Exploring a minibinder against the transcriptional activator LysR

Target, LysR or one domain of it: MRLRHIEVFQAIVQTGSISAAARLLNVSQPNISRVLNHAEQQLGFALFERRIQGMSVTAEGRRLLPEVEDLYQRLQSITQLTEQLRRGEGQIVRVGAAHAFGQMVLAPALVTWRQQVASVSVELVTEHFKTLCQMILENQLDFALVFGQQVDADLLAEPLFQSSMVALLPLNHPQHEPVSLEWLCSNNLLMMQTQDPLGRVLHRALRDKKLNPAVSLSIKTYSVIADMVLAGGGVGVVDLFTACRYADQLKLLPVAQPLPFEVMLISRRDKPQSQSTLQLKQVIRNRLWEIARQCEAQFLVEKAS

Starting binder, 70 residues: SRRLTPRQVVRWRAAWVRSFRVFNPDRFRDRLRRAGFDLPDADVRELKRLDRAGDFDGIEALLNRIARRQ

Predicted starting complex, target first:
């Protein structure tokens, strides 16, 4: 089966008629009919059946259709890229992120990356996990930086960083040792929603120890937890990157029992990515490790009394 | 303000490595030196080797051994 046969098959399916397919492909109707007849003869079965009011796809054609649609989409991606290169347009990289990563990770990473890659445009959005996944599947994003969780089979998940959640206390709090979950619950622990992957980790750990914190708040953002701790509202447990933003304003302590989390890039499984996109991914990976290593050093500098 | 002893610096580092699985050998040596202890070159080399290997359990174990010597 030749590429031309695939193009004609897809064009007829997309447009619903040979005449419309001929206009789409900028060729004559007799040409389309001849290519289709040749394809069906080589295959040994029909792709379409004739009806009084048009063409319909055969059972065999319907079995082929998903593979043909996937191939056609990749051909269109190549065509669109060649048009961009002909016009001299720079590439656009579209990046999504969970809210935790926008300020601390992505903004500095983009500055570093743009110094390395001239004339590439970037679009950045921060959204919740479900919206980011949908935007990737709809080709509105090239990739997204998220906390680890199970993803749709059509998405590729690339682990970048694995660590544990951090306890946040008022800066001048006398506690110096790693804190227990029991201690946190006894010290006005501010709780996250369970819909979030890190919230699920914390809630599971509390449930396993049969602990029930007194305060239940519908907080969706870890920076709000950190700001509430800063305002004297209690203690918090957040991801390392949120904690690092507050390293000079809050006391950061390990939790005695690990509360693991993962950072991942998610992308569409079968979509090729440009060299510029791959470079940005590497800069993001390096930035995550830089923040984590720097935060460790800041934590161990002398603390104000 | 309270200044940390060398033993406290090492024990805090071990707890951090155990919890967060990140380590910076050069910054750790500089912090320990500011706390009054110059880490032997053999320990620095072994910590750097373990860090390059991503062996955070080994880093924690070595840090705990260093702390016991203080």
């Amino acid at each position: 089966m030749r590429l031309r046969h695939i193009e004609v098959f897809q064009a007829i399916v997309q447009t619903g008629s040979i005449s419309a397919a001929a206009r789409l492909l900028n060729v004559s109707q007799p040409n389309i009919s001849r290519v289709l007849n040749h394809a069906e003869q080589q295959l040994g079965f029909a792709l379409f059946e004739r009806r009084i009011q048009g063409m319909s796809v055969t059972a065999e054609g319907r079995r082929l259709l998903p593979e043909v649609e996937d191939l056609y989409q990749r051909l269109q991606s190549i065509t669109q890229l060649t048009e961009q290169l002909r016009r001299g347009e720079g590439q656009i990289v579209r990046v999504g992120a969970a809210h935790a990563f926008g300020q601390m990770v992505l903004a500095p990473a983009l500055v570093t990356w743009r110094q390395q890659v001239a004339s590439v445009s970037v679009e950045l959005v921060t959204e919740h996990f479900k919206t980011l996944c949908q935007m990737i599947l709809e080709n509105q994003l090239d990739f997204a930086l998220v906390f680890g969780q199970q993803v749709d089979a059509d998405l590729l998940a690339e682990p970048l960083f694995q660590s544990s959640m951090v306890a946040l206390l008022p800066l001048n709090h006398p506690q110096h040792e790693p804190v227990s979950l029991e201690w946190l619950c006894s010290n006005n622990l501010l709780m996250m929603q369970t819909q979030d992957p890190l919230g699920r980790v914390l809630h599971r750990a509390l449930r396993d120890k049969k602990l029930n914190p007194a305060v239940s708040l519908s907080i969706k953002t870890y920076s709000v937890i950190a700001d509430m701790v800063l305002a004297g509202g209690g203690v918090g447990v957040v991801d390392l990157f949120t904690a690092c933003r507050y390293a000079d304003q809050l006391k950061l302590l390990p939790v005695a029992q690990p509360l693991p989390f993962e950072v991942m890039l998610i992308s569409r499984r079968d979509k090729p990515q440009s060299q510029s996109t791959l470079q940005l991914k590497q800069v993001i990976r390096n930035r995550l490790w830089e923040i984590a290593r720097q935060c460790e050093a800041q934590f161990l500098v002398e603390k104000a009394s | 303000s309270r200044r940390l002893t060398p033993r406290q610096v090492v024990r805090w580092r071990a707890a951090w490595v155990r919890s967060f699985r990140v380590f910076n050998p050069d910054r750790f040596r500089d912090r320990l030196r500011r706390a009054g202890f110059d880490l032997p070159d053999a320990d620095v080399r072994e910590l750097k080797r373990l860090d390059r290997a991503g062996d955070f359990d080994g880093i924690e174990a070595l840090l705990n051994r260093i702390a016991r010597r203080q």

The site combines a target helix carrying A292, R293, E296, F299 and L300 with strands and loops around S164, H176 and P254. The binder's first helix lays W12, W16 and F20 on this surface, while the following loop and second helix meet the target helix. All structures and binding outcomes here are computed, not measured.

Binder R13, in the first helix, rests against target E296 and forms a salt bridge with it. Does R13A make the binder stickier to the target?

Result: No, it is predicted to be far less sticky. The variant has no reliable bound structure, but alanine plausibly leaves E296 without a polar partner at this position. The starting binder remains the working design.

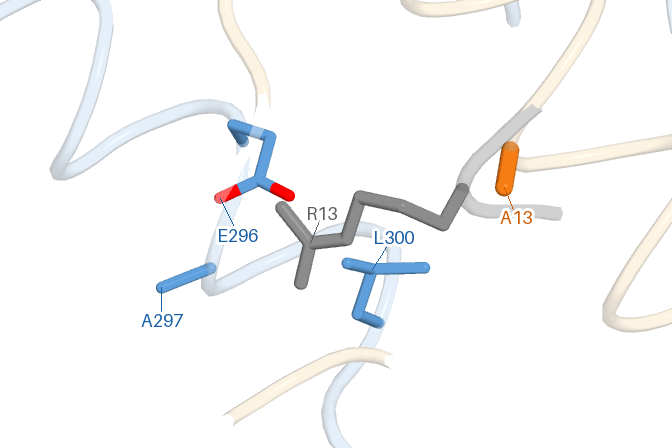
R13A beside target E296, A297 and L300, with the old side chain gray, the new one orange and target residues blue. Here and below, any dashes link polar atoms that lie close in one sampled model; the description keeps to bonds found in a majority of the models.

Binder S19, in the first helix, only grazes target S163, S164, P254 and V255. Is binding impaired by S19N?

Result: Yes, predicted binding is severely impaired. No convincing complex emerges, perhaps because the longer amide fits poorly as this design sits on the target.

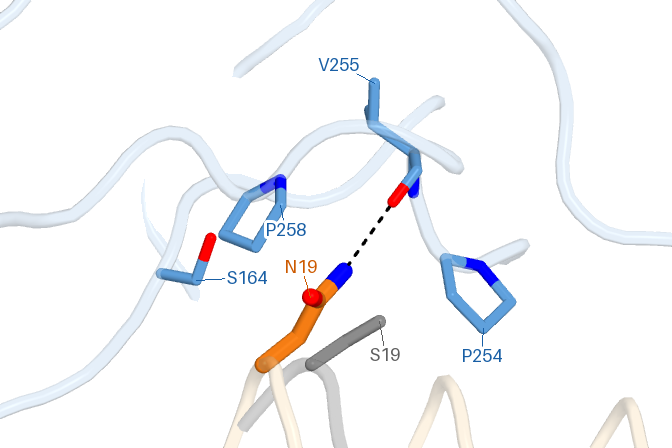
S19N with target S164, P254, V255 and P258.

Binder F23, in the loop after the first helix, hydrogen-bonds through its backbone to target R293. Does F23R raise, lower or preserve binding?

Result: It lowers predicted binding sharply, and the binder's placement becomes uncertain. A backbone bond needs no particular side chain, so the cause may be repulsion from R293 or a reshaped loop.

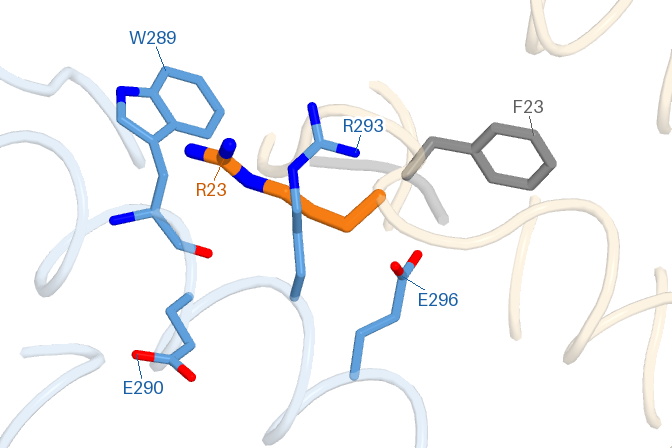
F23R laid onto the earlier design's pose, with target W289, E290, R293 and E296.

Binder R18, in the first helix, brushes target P178, and the backbone of binder loop residue N24 bonds to target E296. Is R18F/N24T harmful or helpful?

Result: Very harmful, according to the prediction. There is no trustworthy complex to inspect, and neither replacement can be blamed alone.

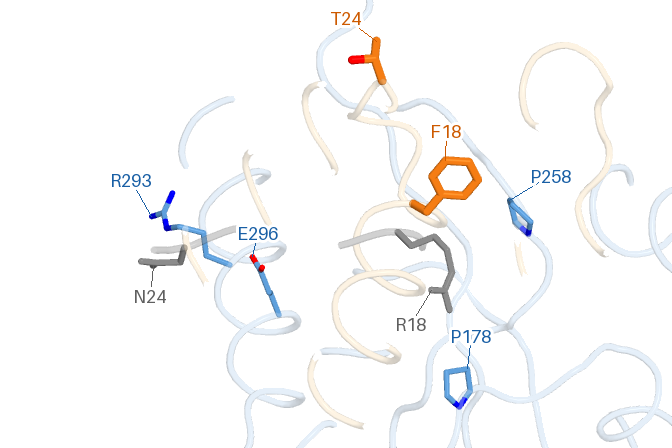
R18F/N24T with target P178, P258, R293 and E296.

Binder R3, in the opening loop, makes no lasting contact with the target. Does R3F strengthen binding?

Result: No, computed binding gets much weaker, with no dependable docking position. The contacts do not explain this loss.

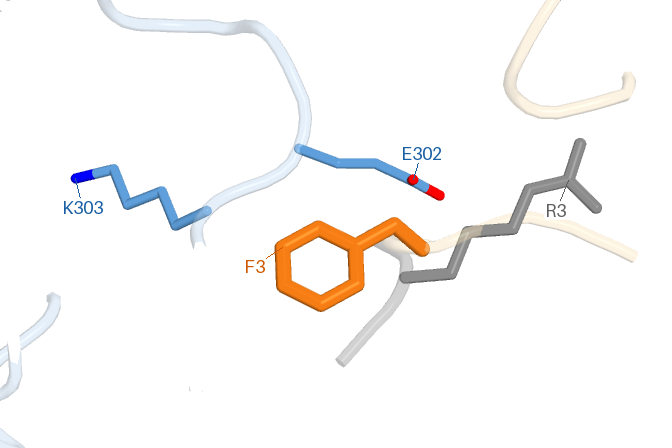
R3F laid onto the earlier design's pose, with target E302 and K303.

In the binder's first helix, W12 lies against target H176, L253, F299 and L300, and R13 pairs with target E296. Does W12M/R13Q make the binder stickier?

Result: Yes, it is predicted to be stickier, and this becomes the working design. M12 touches target E177, P178, P254 and L300, while Q13 hydrogen-bonds to E296. Binder A15 gains contact with target P254, binder R18 with target P258, and binder R31 bonds to the E296 backbone. Backbone bonds from binder F20 and F23 to target S163 and R293 disappear, as does the contact of binder V22 with target F161. Flexible methionine may let the helix settle differently while glutamine keeps E296 partnered, but their contributions cannot be separated.

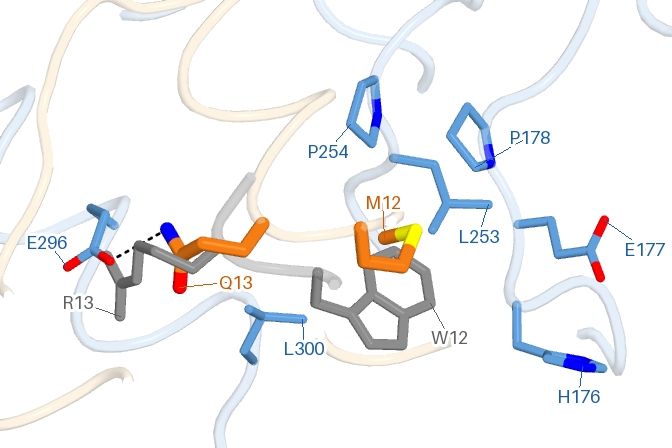
W12M/R13Q with target H176, E177, P178, L253, P254, E296 and L300.

Binder M12 now nestles among target E177, P178, P254 and L300. Is binding impaired by M12R?

Result: Yes, modelled binding is greatly impaired, and no clear bound arrangement remains. Despite nearby E177, this largely nonpolar patch probably disfavors burying a charge.

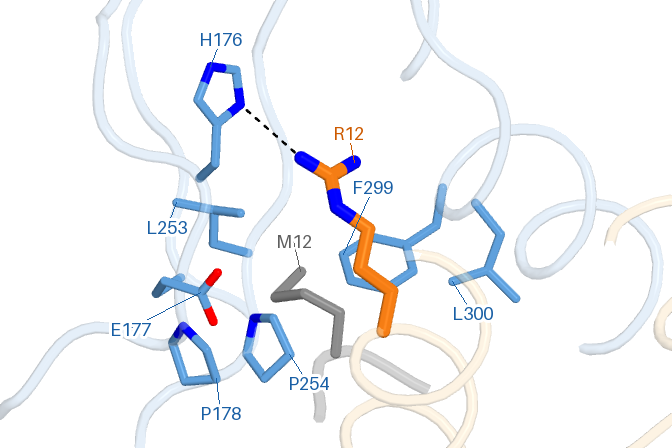
M12R with target H176, E177, P178, L253, P254, F299 and L300.

Binder A15, in the first helix, sits against target P178 and P254. Does A15F raise, lower or preserve binding?

Result: It lowers expected binding a great deal. The binder cannot be placed reliably, likely because a phenyl ring overfills the space that a methyl group occupies beside the prolines.

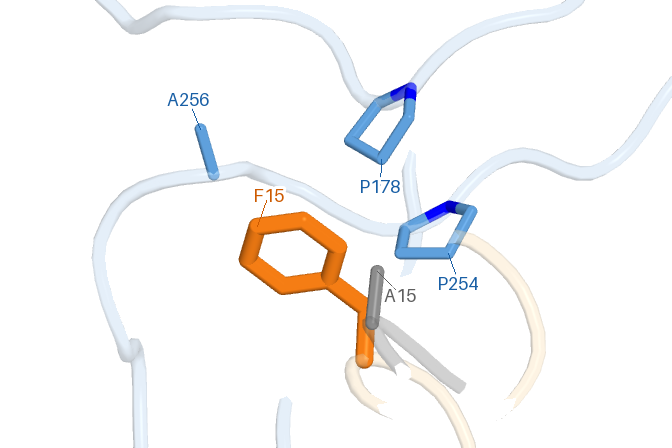
A15F with target P178, P254 and A256.

Binder R34, in the second helix, has no consistent partner on the target. Is R34A harmful or helpful?

Result: Neither, apparently, as predicted binding is about the same. A34 also finds no regular partner, suggesting that this side chain matters little to the interface. The working design keeps R34.

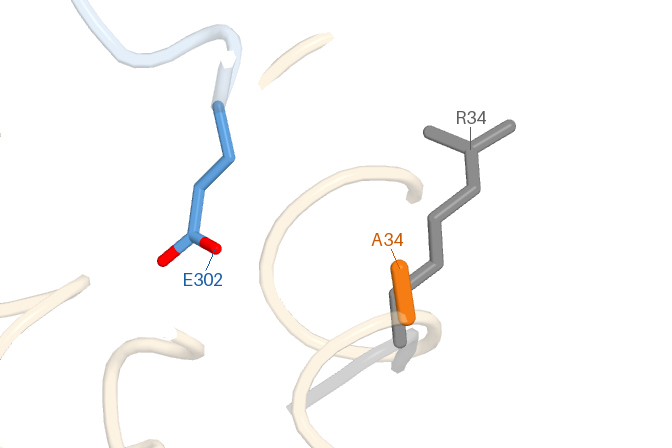
R34A with target E302.

Binder L4, in the opening loop, touches target H176. Binder R31, in the second helix, bonds to the backbone of target E296 and A297, forms a salt bridge with E296 and leans on L300. Does L4T/R31V strengthen binding?

Result: No, predicted binding gets weaker. T4 loses steady contact, and V31 touches target L300 and V301 without any polar bonds. Binder M12 loses target P178 and P254, while binder W16 trades target P254 for L240. The shorter loop side chain, the missing arginine bonds or both could be responsible, and neither replacement is kept.

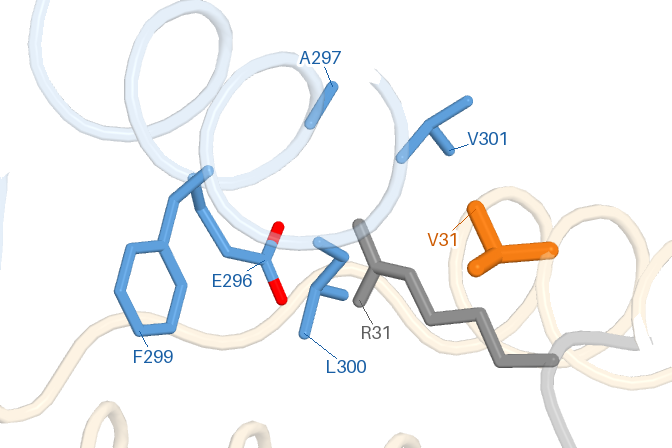
R31V with target E296, A297, F299, L300 and V301.

Binder M12 contacts target E177, P178, P254 and L300, and binder R18 rests on target P258. Does M12Y/R18E make the binder stickier?

Result: No, it is computed to be much less sticky. Y12 meets target P178, L253, P254 and L300, but E18 hardly reaches P258 and binder A15 loses P254. The rigid ring may shift the helix, or glutamate may be too short to cover P258; this variant cannot distinguish the two.

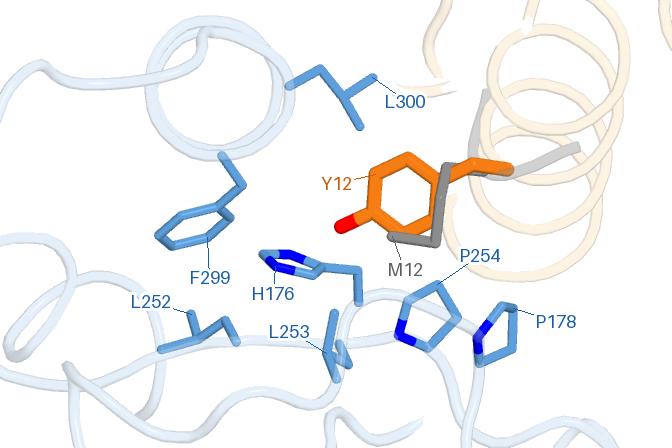
M12Y with target H176, P178, L252, L253, P254, F299 and L300.

Binder A15 adjoins target P178 and P254, and binder R18 lies along target P258. Is binding impaired by A15I/R18P?

Result: Yes, heavily impaired in the prediction, which yields no credible complex. Branched isoleucine could crowd the target prolines, and proline could disrupt the binder's helix. Either might suffice.

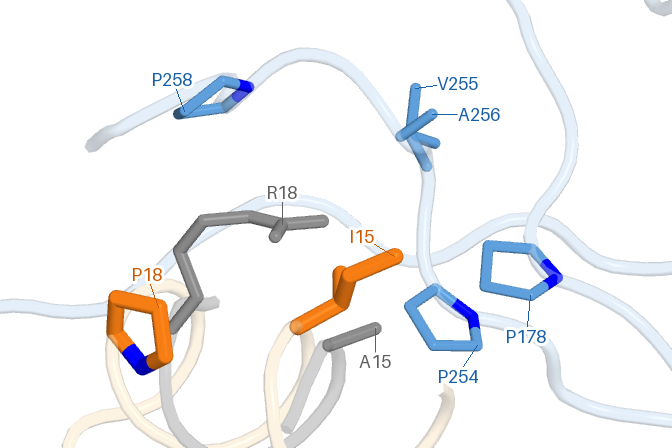
A15I/R18P with target P178, P254, V255, A256 and P258.

Binder L4 reaches from the opening loop to target H176. Does L4M raise, lower or preserve binding?

Result: It raises predicted binding, and L4M joins the working design. M4 keeps H176 and adds target L300, and binder M12 now touches H176 too. A backbone-to-backbone bond between binder S19 and target S164 is lost. The longer, unbranched side chain seems to help by spanning the target's loop and the end of its helix.

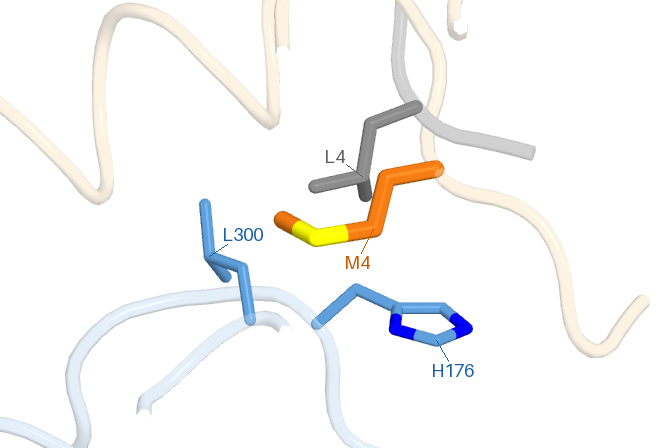
L4M with target H176 and L300.

In the working design, binder S19 still makes a hydrogen bond from its backbone to target S164. Is S19N harmful or helpful in this setting?

Result: Very helpful, the prediction says, and it is carried forward. N19 hydrogen-bonds to the backbone of target V255 and rests against P258. Binder R31 gains a bond to the backbone of target F299, while binder V22 loses target W289. The same replacement fares very badly in the starting binder, so the intervening W12M/R13Q/L4M may have positioned the helix where the amide can find a partner.

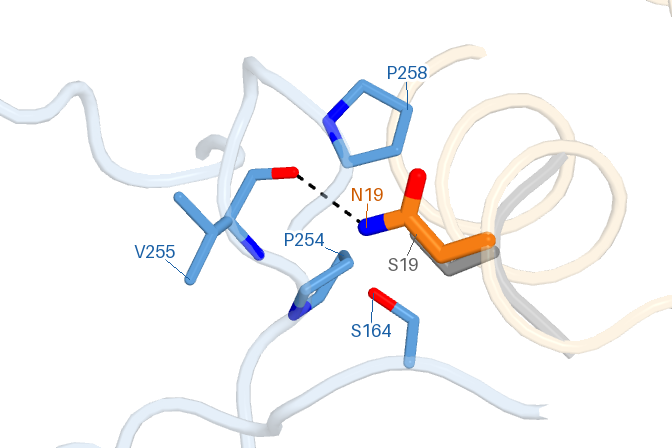
S19N with target S164, P254, V255 and P258.

Binder R2, in the opening loop, bonds through its backbone to target H176, and binder Q13 hydrogen-bonds to target E296. Does R2A/Q13K strengthen binding?

Result: No, modelled binding stays about the same, and the working design is unchanged. A2 retains the backbone bond. K13 forms a salt bridge with E296 and touches target F299 and L300, but binder R31 gives up its bonds to E296 and F299, bonding instead to the L300 backbone. The gains and losses may cancel, with K13 and R31 competing for one carboxylate.

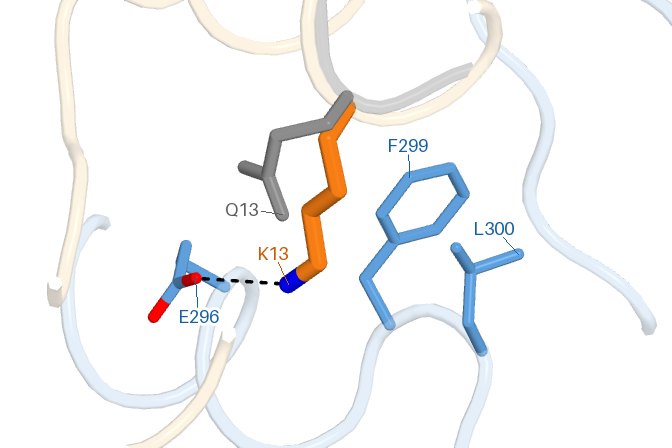
Q13K with target E296, F299 and L300.

Binder N19 bonds to the backbone of target V255 and touches target P258. Does N19F make the binder stickier?

Result: No, it is expected to be far less sticky, and no well-defined complex appears. Phenylalanine cannot supply the amide's hydrogen bond and may be too bulky here. N19 stays.

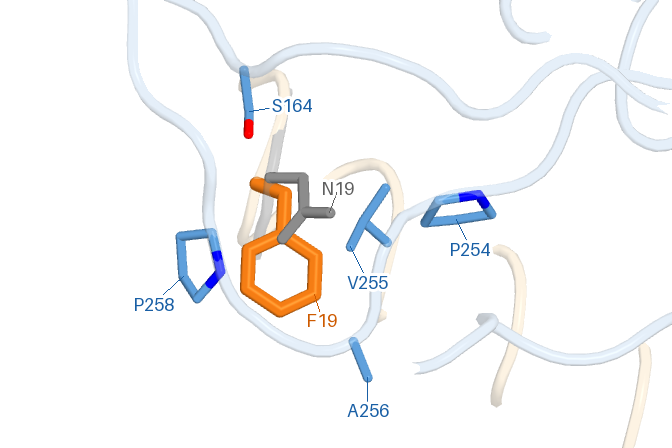
N19F with target S164, P254, V255, A256 and P258.

The best design overall carries L4M/W12M/R13Q/S19N. It is predicted to bind far better than the starting binder, and its interface is modelled with confidence.

Final binder: SRRMTPRQVVRMQAAWVRNFRVFNPDRFRDRLRRAGFDLPDADVRELKRLDRAGDFDGIEALLNRIARRQ

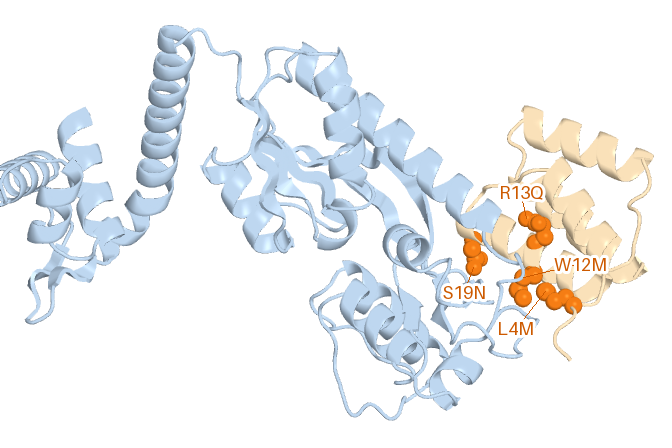
The whole final complex, with the target pale blue, the binder pale orange and side chains that differ from the start as orange spheres.

What does this target want from a binder? The predictions favor a helix with a nonpolar center. Binder W16 covers target V166, L240, P254 and F299, and binder F20 covers target S164 through V166 and L240, though no variant tests either position. Beside them, flexible methionines at binder positions 4 and 12 suit the patch around target H176 and L300, and a small alanine at 15 fits against target P178 and P254.

Around that center, the predictions favor well-placed hydrogen-bond donors. Target E296 pairs with glutamine or lysine at binder position 13, and in the final design with binder R27 and R31 as well. The target loop from V255 to P258 takes binder R18 and N19, although asparagine is favored only with the other retained replacements in place.

The predictions argue against arginine at binder positions 12 and 23, alanine at 13, and phenylalanine at 3, 15 and 19. Replacing R18 or R31 also looks risky, though that evidence comes only from paired replacements. A replacement rejected in one design can deserve another look once the surrounding interface changes.